Sixteen-Residue Groove to Helix Pair: A Minibinder Against a Plasmid Stabilization Protein*(Please discard the title line above, which is inaccurate. The document starts here.)*

Redesigning a Two-Helix Interface Against a Plasmid Stabilization Protein

A tryptophan stands out on this target, its broad aromatic ring exposed among leucines, arginines and aspartates. The target is a plasmid stabilization protein from Hyphomicrobiales, and the binder is a minibinder of 90 residues. Every structure and outcome described here was computed, and no experiment has yet checked any of them.

Target sequence: MRVFVTDAAWDDMLDIVRTVARDNPQRADTFLDELYDACRDIGRFPLASPPLPDRPAAGIRRKVHGNYLIFYRLQAGTVEILRLVHGARDYERLLFPEG

Starting binder sequence: MEEEEERALPKLIIKMAFRMLSLIPVNFLDEDSSEEDREFFRILVRQLRRLVRYLSETMSKEEVRRLLEREAEKEGKPPEFLRVIEIVFQ

Predicted structure:
């Protein structure tokens, strides 16, 4: 399935690897590849993760990659990568800004 | 630490741009591509140009293009990939 990464998701990915690079530039390089590959793998197995239990009607699904969550939805035969966020973060406002 | 981070960020952005390019369907240049494929391609080009503009504070567009072409050659990307790079920099 085709994978489309939103501007917000690319910005999330850049922010994540920039933060890693402050402590370990080599790790930032390999982690960028890991996050990218994790996003592409969703296109191979788009139904592997169930819809979010709290908001199933939104059709948003969550893949876990280490300490990070990759939020996506399926739309017209395309996987849309919405956000990448640290698992300790309150992601609800990012995904559902009041409605 | 700061000097190493400062040098690493442009390389990370080039790598990210290269990964964006790698999401483009290999058949996007086909004469019978669908309107959906053309819209997807247009969005990707816009996203790539955004990253290129970010880098323009530290290197010329020509240098960015050459780095992307070098990465494509190193990973053995097909000719369609180089044509996408050309379009991004038009």
């Amino acid at each position: 399935m085709r994978v489309f990464v939103t501007d917000a998701a690319w910005d999330d990915m850049l922010d994540i690897v920039r933060t890693v690079a402050r402590d370990n530039p080599q790790r930032a390089d390999t982690f960028l590849d890991e996050l990218y590959d994790a996003c592409r793998d969703i296109g191979r197995f788009p139904l592997a993760s169930p819809p979010l239990p709290d908001r199933p009607a939104a059709g948003i699904r969550r893949k876990v990659h280490g300490n990070y969550l990759i939020f996506y939805r399926l739309q017209a035969g395309t996987v849309e990568i919405l956000r990448l966020v640290h698992g300790a973060r309150d992601y609800e406002r990012l995904l559902f800004p009041e409605g | 630490m700061e000097e190493e981070e400062e040098r690493a960020l442009p390389k990370l952005i080039i790598k990210m741009a290269f990964r964006m390019l790698s999401l483009i369907p290999v058949n996007f240049l086909d004469e019978d591509s669908s309107e959906e494929d053309r819209e997807f391609f247009r969005i990707l080009v816009r996203q790539l140009r955004r990253l290129v503009r970010y880098l323009s504070e530290t290197m010329s567009k020509e240098e960015v293009r050459r780095l992307l072409e070098r990465e494509a050659e190193k990973e053995g990307k097909p000719p369609e990939f180089l044509r996408v790079i050309e379009i991004v920099f038009q």

The tryptophan is Trp10 of the target. In the starting model, helix 1 of the binder ran along the target's helices, with Leu12, Lys15, Met16, Arg19, Met20 and Leu23 facing them. Lys15 and Arg19 paired with target acids, while Met16, Met20 and Leu23 lay against Trp10. Helix 2 covered a strand edge: its Phe40 and Ile43 met target Phe4, Asp37 paired with target Arg2, and Arg46, Gln47 and Arg50 reached polar groups nearby. The starting design was the first parent sequence.

1. The S22D variant changed a residue on helix 1, near the edge of the interface. Predicted binding was essentially unchanged, and the parent sequence stayed as it was. Ser22 had only grazed target Tyr36, and Asp22 did the same. The added negative charge found no partner in this model, which may be why it made so little difference.

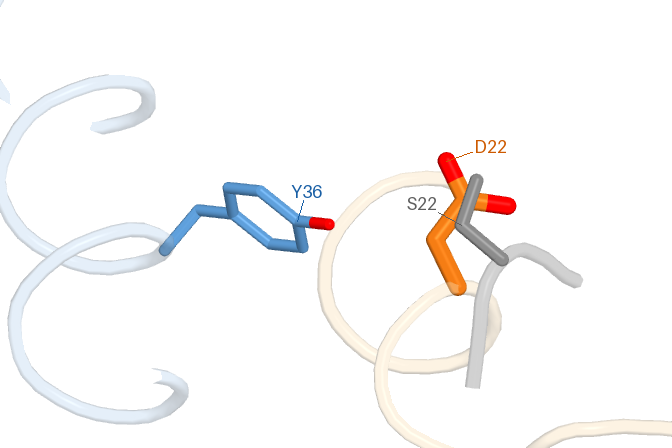
Close-up of S22D beside target Tyr36, with the old side chain in gray, the new one in orange and the target residue in blue. Each close-up shows one of several predicted models, with close polar atoms joined by dashes; the text counts only contacts that most of the models share.

2. The next mutation, L23I, lay one position further along helix 1. This variant was predicted to bind far more weakly and was dropped. Leu23 had rested against target Trp10, Tyr36 and Arg40; with Ile23 the model settled on no reliable placement for the binder. Isoleucine is as greasy as leucine but branches closer to the backbone, so shape, rather than hydrophobicity, was probably at fault.

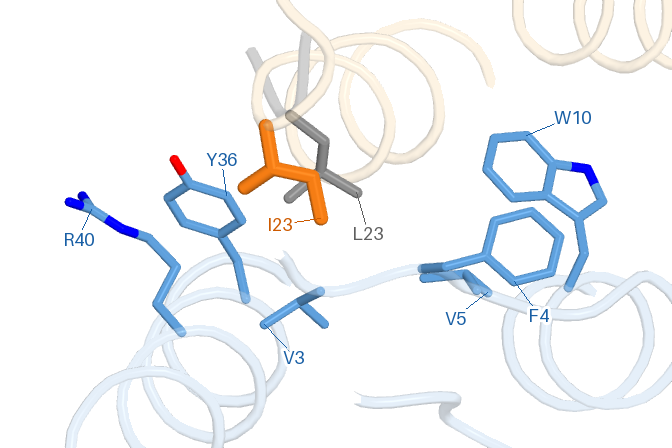
Close-up of L23I with target Val3, Phe4, Val5, Trp10, Tyr36 and Arg40.

3. R19P replaced a charged residue in the middle of helix 1 with proline. The modelled interface deteriorated severely, and the parent sequence was kept. Arg19 had formed a salt bridge with target Asp33 and lain against Tyr36, to which its backbone also hydrogen-bonded. No dependable pose remained with Pro19. Proline lacks the positive charge and tends to disrupt helices, and either could have contributed.

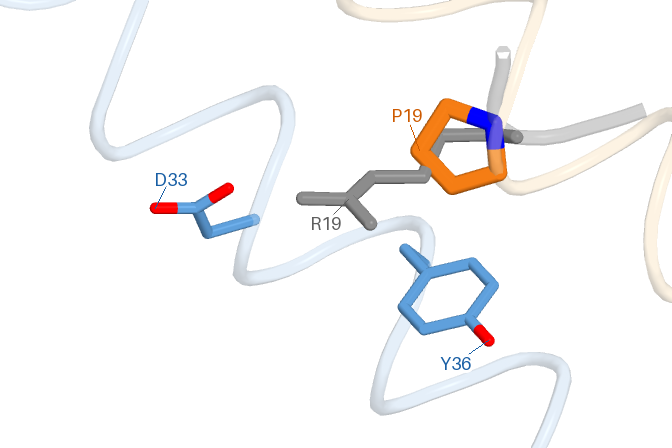
Close-up of R19P with target Asp33 and Tyr36.

4. I43D put an acid on helix 2 where a hydrophobic residue had been. Predicted binding was stronger, and this variant became the parent sequence. Both Ile43 and Asp43 touched target Phe4, so the direct contact hardly explains the gain. Elsewhere, Leu9 reached target Leu14, Leu12 exchanged Asp29 for Val17, and the backbone of Glu36 hydrogen-bonded to Arg2. The position evidently tolerated a polar side chain in the model.

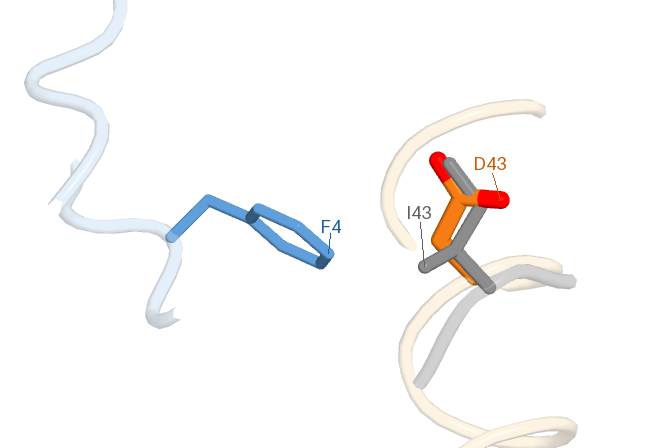
Close-up of I43D with target Phe4.

5. With Asp43 in place, L9N exchanged a hydrophobic residue on helix 1 for a polar one. The variant was predicted to bind more weakly, so it was not carried forward. Leu9 had lain against target Leu14 and Arg18, whereas Asn9 held no lasting contact. Glu5 also lost its salt bridge with Arg18, and the backbone of Arg19 its hydrogen bond to Tyr36. Asparagine's polarity probably suited the neighborhood of Leu14 poorly.

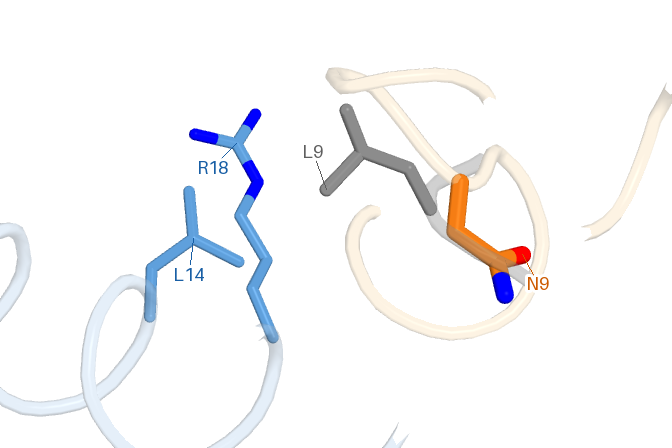
Close-up of L9N with target Leu14 and Arg18.

6. D43R returned to position 43 and reversed its charge. Predicted binding held level with the parent sequence, which was retained. Arg43 still touched target Phe4 and added a salt bridge with Glu80, as its positive charge would allow. Against that, Arg46 lost its salt bridge with Asp7, Met16 its contact with Leu32, and the backbone of Glu36 its hydrogen bond to Arg2. These changes may have offset one another.

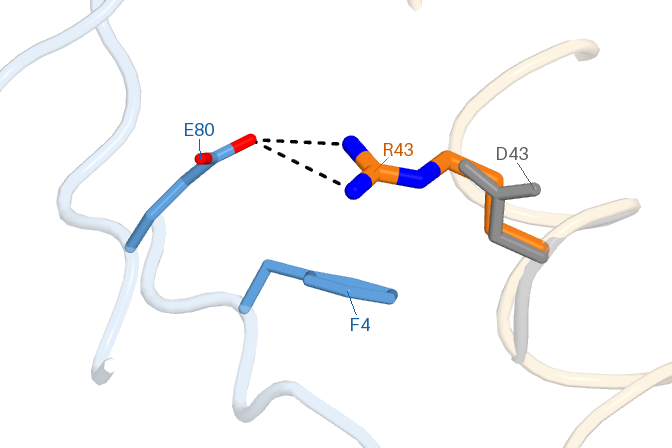
Close-up of D43R with target Phe4 and Glu80.

7. F40E altered the aromatic residue that helix 2 set against the target's strand edge. Predicted binding was far weaker, and the mutation was rejected. Phe40 had covered target Arg2, Val3 and Phe4; Glu40 kept no stable contact with the target. Helix 1 shifted too, with some contacts gained and others lost. A charged, non-aromatic side chain was likely a poor replacement for a ring beside Val3 and Phe4.

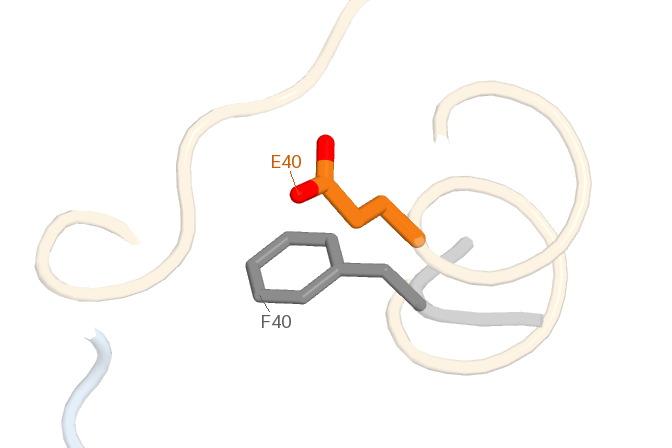
Close-up of F40E, with the old binder laid onto the new pose and no target residue near enough to be drawn.

8. E36D shortened an acidic side chain at the start of the helix 2 contact region. The modelled interface neither improved nor deteriorated noticeably, and the parent sequence stood. Before and after, the backbone of residue 36 hydrogen-bonded to target Arg2. Since that bond did not come from the side chain, and the negative charge was preserved, a small effect was reasonable.

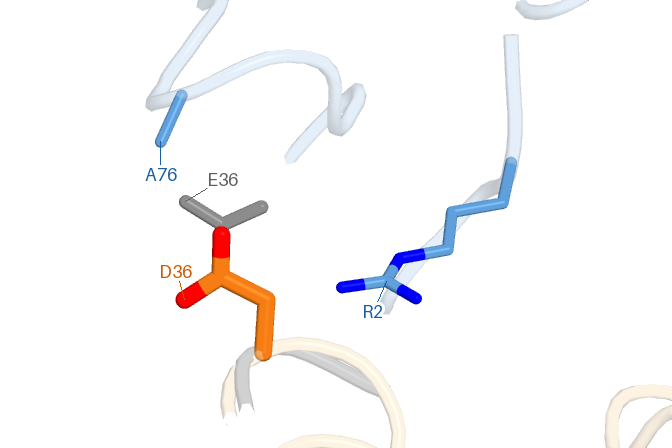
Close-up of E36D with target Arg2 and Ala76.

9. A8V/F40Y/L82F combined mutations on helix 1, helix 2 and helix 4. Predicted binding was about equal to that of the parent sequence, which remained in use. Val8 met target Pro25, where Ala8 had only brushed Ala21. Tyr40 kept Arg2 and Phe4, and its side chain hydrogen-bonded to the backbone of Val3. Neither Leu82 nor Phe82 touched the target steadily. Leu9 and Leu12 lost contacts with Leu14 and Val17, so any local benefit may have been balanced elsewhere; the separate effects cannot be told apart.

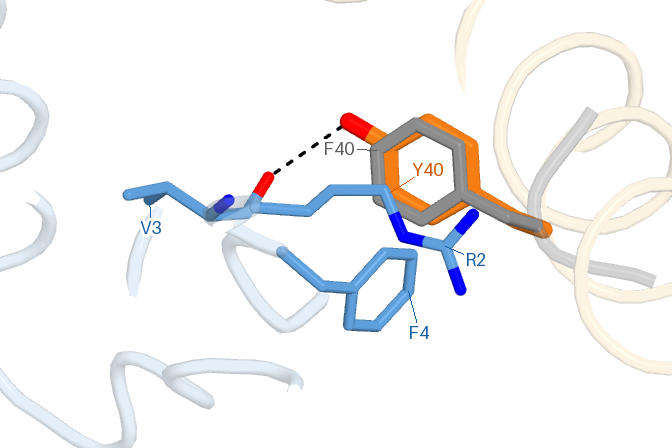
Close-up of F40Y, from the A8V/F40Y/L82F variant, with target Arg2, Val3 and Phe4.

10. L12F enlarged a hydrophobic residue at the center of the helix 1 contact. It was predicted to bind far more weakly, and the parent sequence was unchanged. Leu12 had fitted against target Val17 and Ala28; Phe12 left the model without a trustworthy pose. Phenylalanine is also hydrophobic, so its extra bulk was the likelier problem.

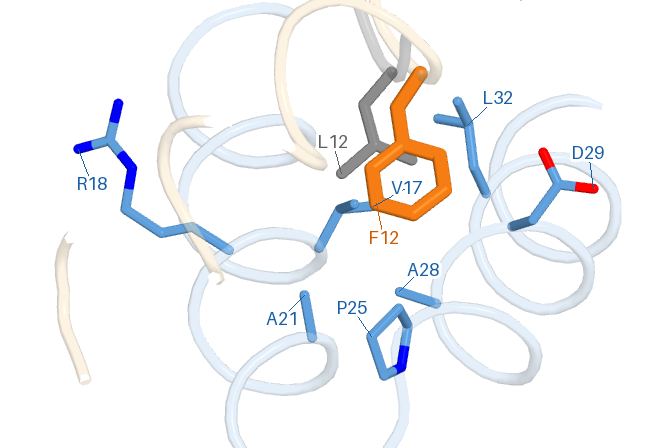
Close-up of L12F with target Val17, Arg18, Ala21, Pro25, Ala28, Asp29 and Leu32.

11. R50S removed a long, positively charged side chain from helix 2. There was no meaningful change in predicted binding, and the mutation was not kept. Arg50 had paired with target Asp11, while the short, uncharged Ser50 reached nothing consistently. Contacts made by Leu9, Met16 and Leu23 were also lost. That the prediction held anyway suggests the salt bridge with Asp11 contributed little.

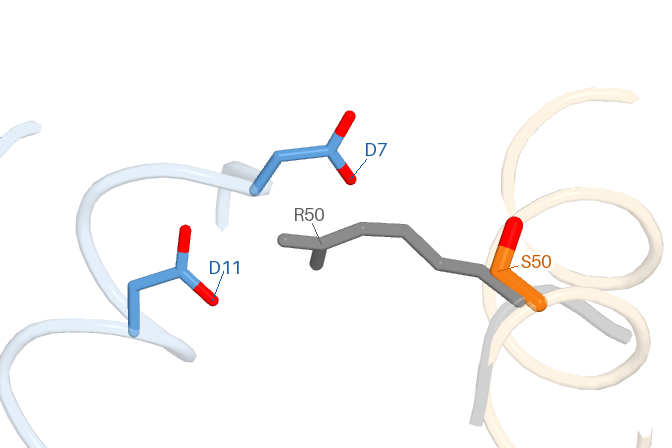
Close-up of R50S with target Asp7 and Asp11.

12. R46Y exchanged another helix 2 arginine, this time for an aromatic residue. The modelled interface deteriorated, and the parent sequence was retained. Arg46 had formed a salt bridge with target Asp7; Tyr46 made no steady contact. Arg50 took over the pairing with Asp7, yet this did not restore the prediction. Tyrosine's lack of positive charge beside an acid is a plausible reason.

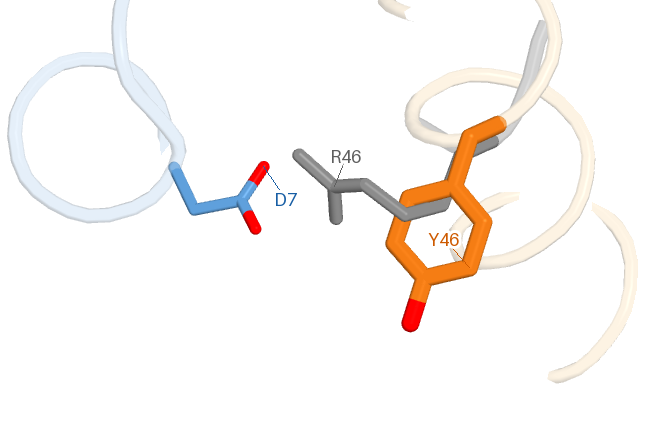
Close-up of R46Y with target Asp7.

13. S22D/F40Y/F81M joined two mutations already seen in other variants to a new one on helix 4. Predicted binding was stronger, and all three changes entered the parent sequence. Tyr40 again touched Arg2 and Phe4 and hydrogen-bonded to the backbone of Val3. Asp22 still only grazed Tyr36, and neither Phe81 nor Met81 met the target steadily. Some contacts of Leu9, Met16 and Glu36 disappeared. The new hydrogen bond may have helped, but the gain cannot be assigned to any one mutation.

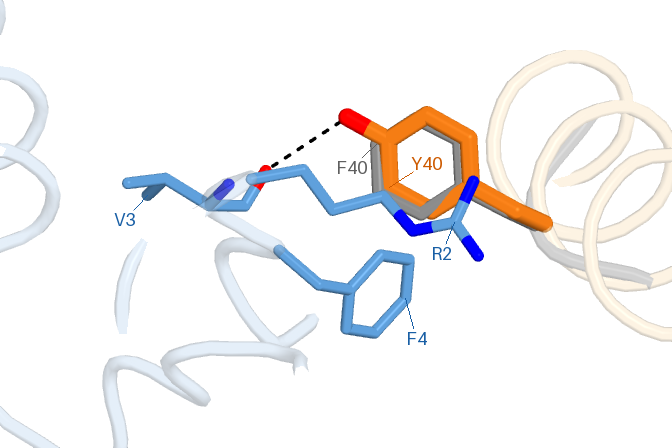
Close-up of F40Y, from the S22D/F40Y/F81M variant, with target Arg2, Val3 and Phe4.

14. L12W tested a still larger aromatic side chain at position 12. Predicted binding was far weaker, so the parent sequence stayed. Leu12 had again rested on target Val17 and Ala28, and Trp12 gave no reliable pose. As with Phe12, excess size beside these small residues was the likely difficulty.

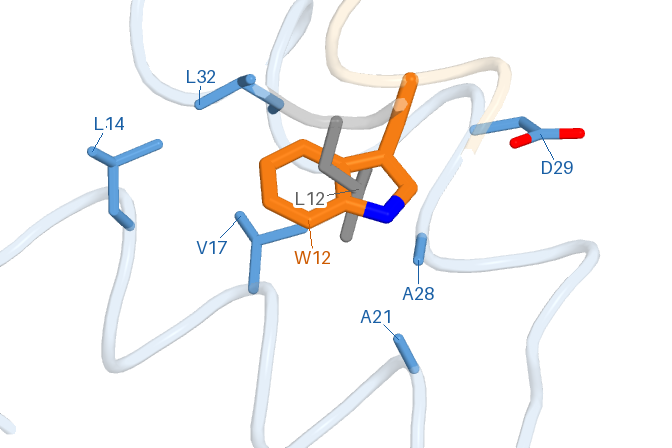
Close-up of L12W with target Leu14, Val17, Ala21, Ala28, Asp29 and Leu32.

15. E5Q neutralized an acid near the beginning of helix 1. The variant was predicted to bind about as well as the parent sequence, which was not replaced. Glu5 had touched target Arg18 and Arg22 and formed a salt bridge with Arg18. Gln5, having no charge, lost that bridge but stayed against Arg22. The pairing was apparently not essential to the prediction.

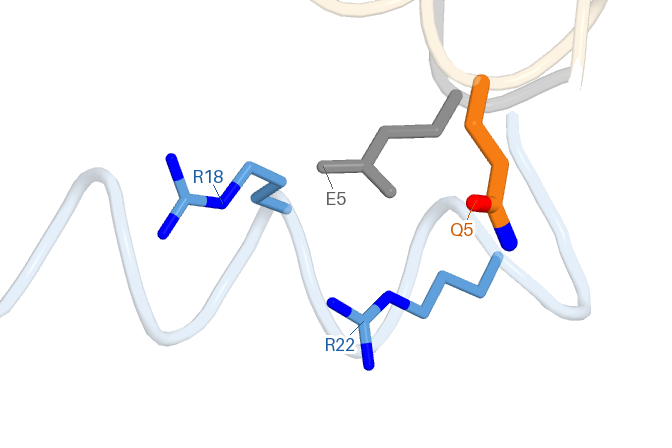
Close-up of E5Q with target Arg18 and Arg22.

16. R50Q gave position 50 an uncharged side chain longer than serine. The modelled interface improved, and the mutation was carried forward. Arg50 had touched target Asp7 and paired with Asp11; Gln50 only skimmed Asp7. Meanwhile Asp22 gained contact and a hydrogen bond with Tyr36, and Tyr40 regained Val3, though Arg19 and Gln47 each lost a hydrogen bond. The contacts at position 50 do not themselves explain the gain.

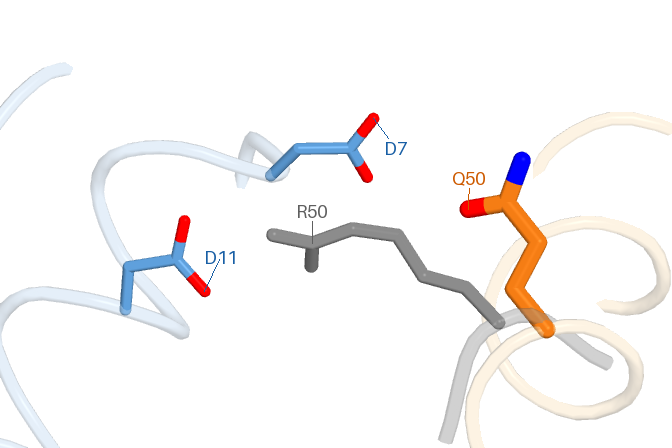
Close-up of R50Q with target Asp7 and Asp11.

The best design overall was this last one, which carried S22D, F40Y, I43D, R50Q and F81M. It was predicted to bind far more tightly than the starting design, with a confidently modelled interface.

Final binder sequence: MEEEEERALPKLIIKMAFRMLDLIPVNFLDEDSSEEDREYFRDLVRQLRQLVRYLSETMSKEEVRRLLEREAEKEGKPPEMLRVIEIVFQ

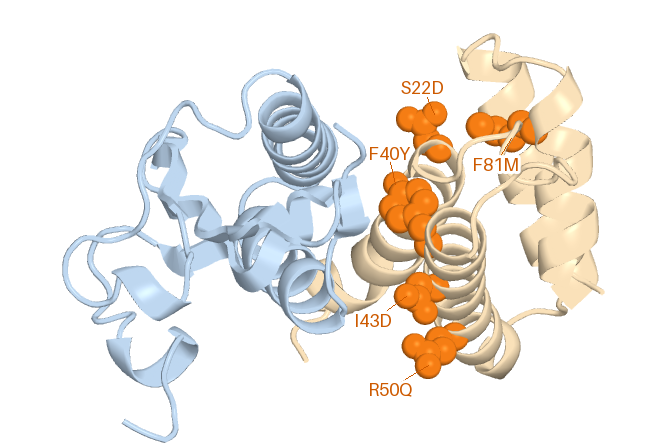
The whole final complex, with the target in pale blue, the binder in pale orange and the side chains that differ from the start as orange spheres.

What the predictions favor is a binder that offers this target two different surfaces. Along helix 1, they favor leucine at positions 9, 12 and 23. Position 12 lies against target Val17 and Ala28, where phenylalanine and tryptophan both failed in the model, so bulky aromatics are best avoided. At position 23, even isoleucine was poorly tolerated beside Tyr36 and Arg40. Arg19 suits target Asp33, and proline should be avoided there. Lys15, which pairs with Asp29 and Asp33, and Met16 and Met20, which meet Trp10, look well matched but were never varied.

On helix 2, position 40 calls for an aromatic ring against Arg2, Val3 and Phe4, not an acid. Tyrosine can add a hydrogen bond, although its separate benefit remains unproven. Position 43 accepts polar side chains beside Phe4, with aspartate predicted to be better than isoleucine and arginine about equal to aspartate. Arginine is favored over tyrosine at position 46, near Asp7, but its salt bridge was lost in D43R without a predicted penalty, so that pairing alone may not be decisive.

Other positions seem more forgiving. Glutamine can replace Glu5, aspartate can replace Glu36, and position 50 does not need a positive charge. Asp22 contacts Tyr36 and Arg40 in the final model, yet S22D alone changed little in the starting design. The broader lesson is to protect the closely fitted hydrophobic contacts first, and to judge each salt bridge by its predicted effect, not by its presence alone.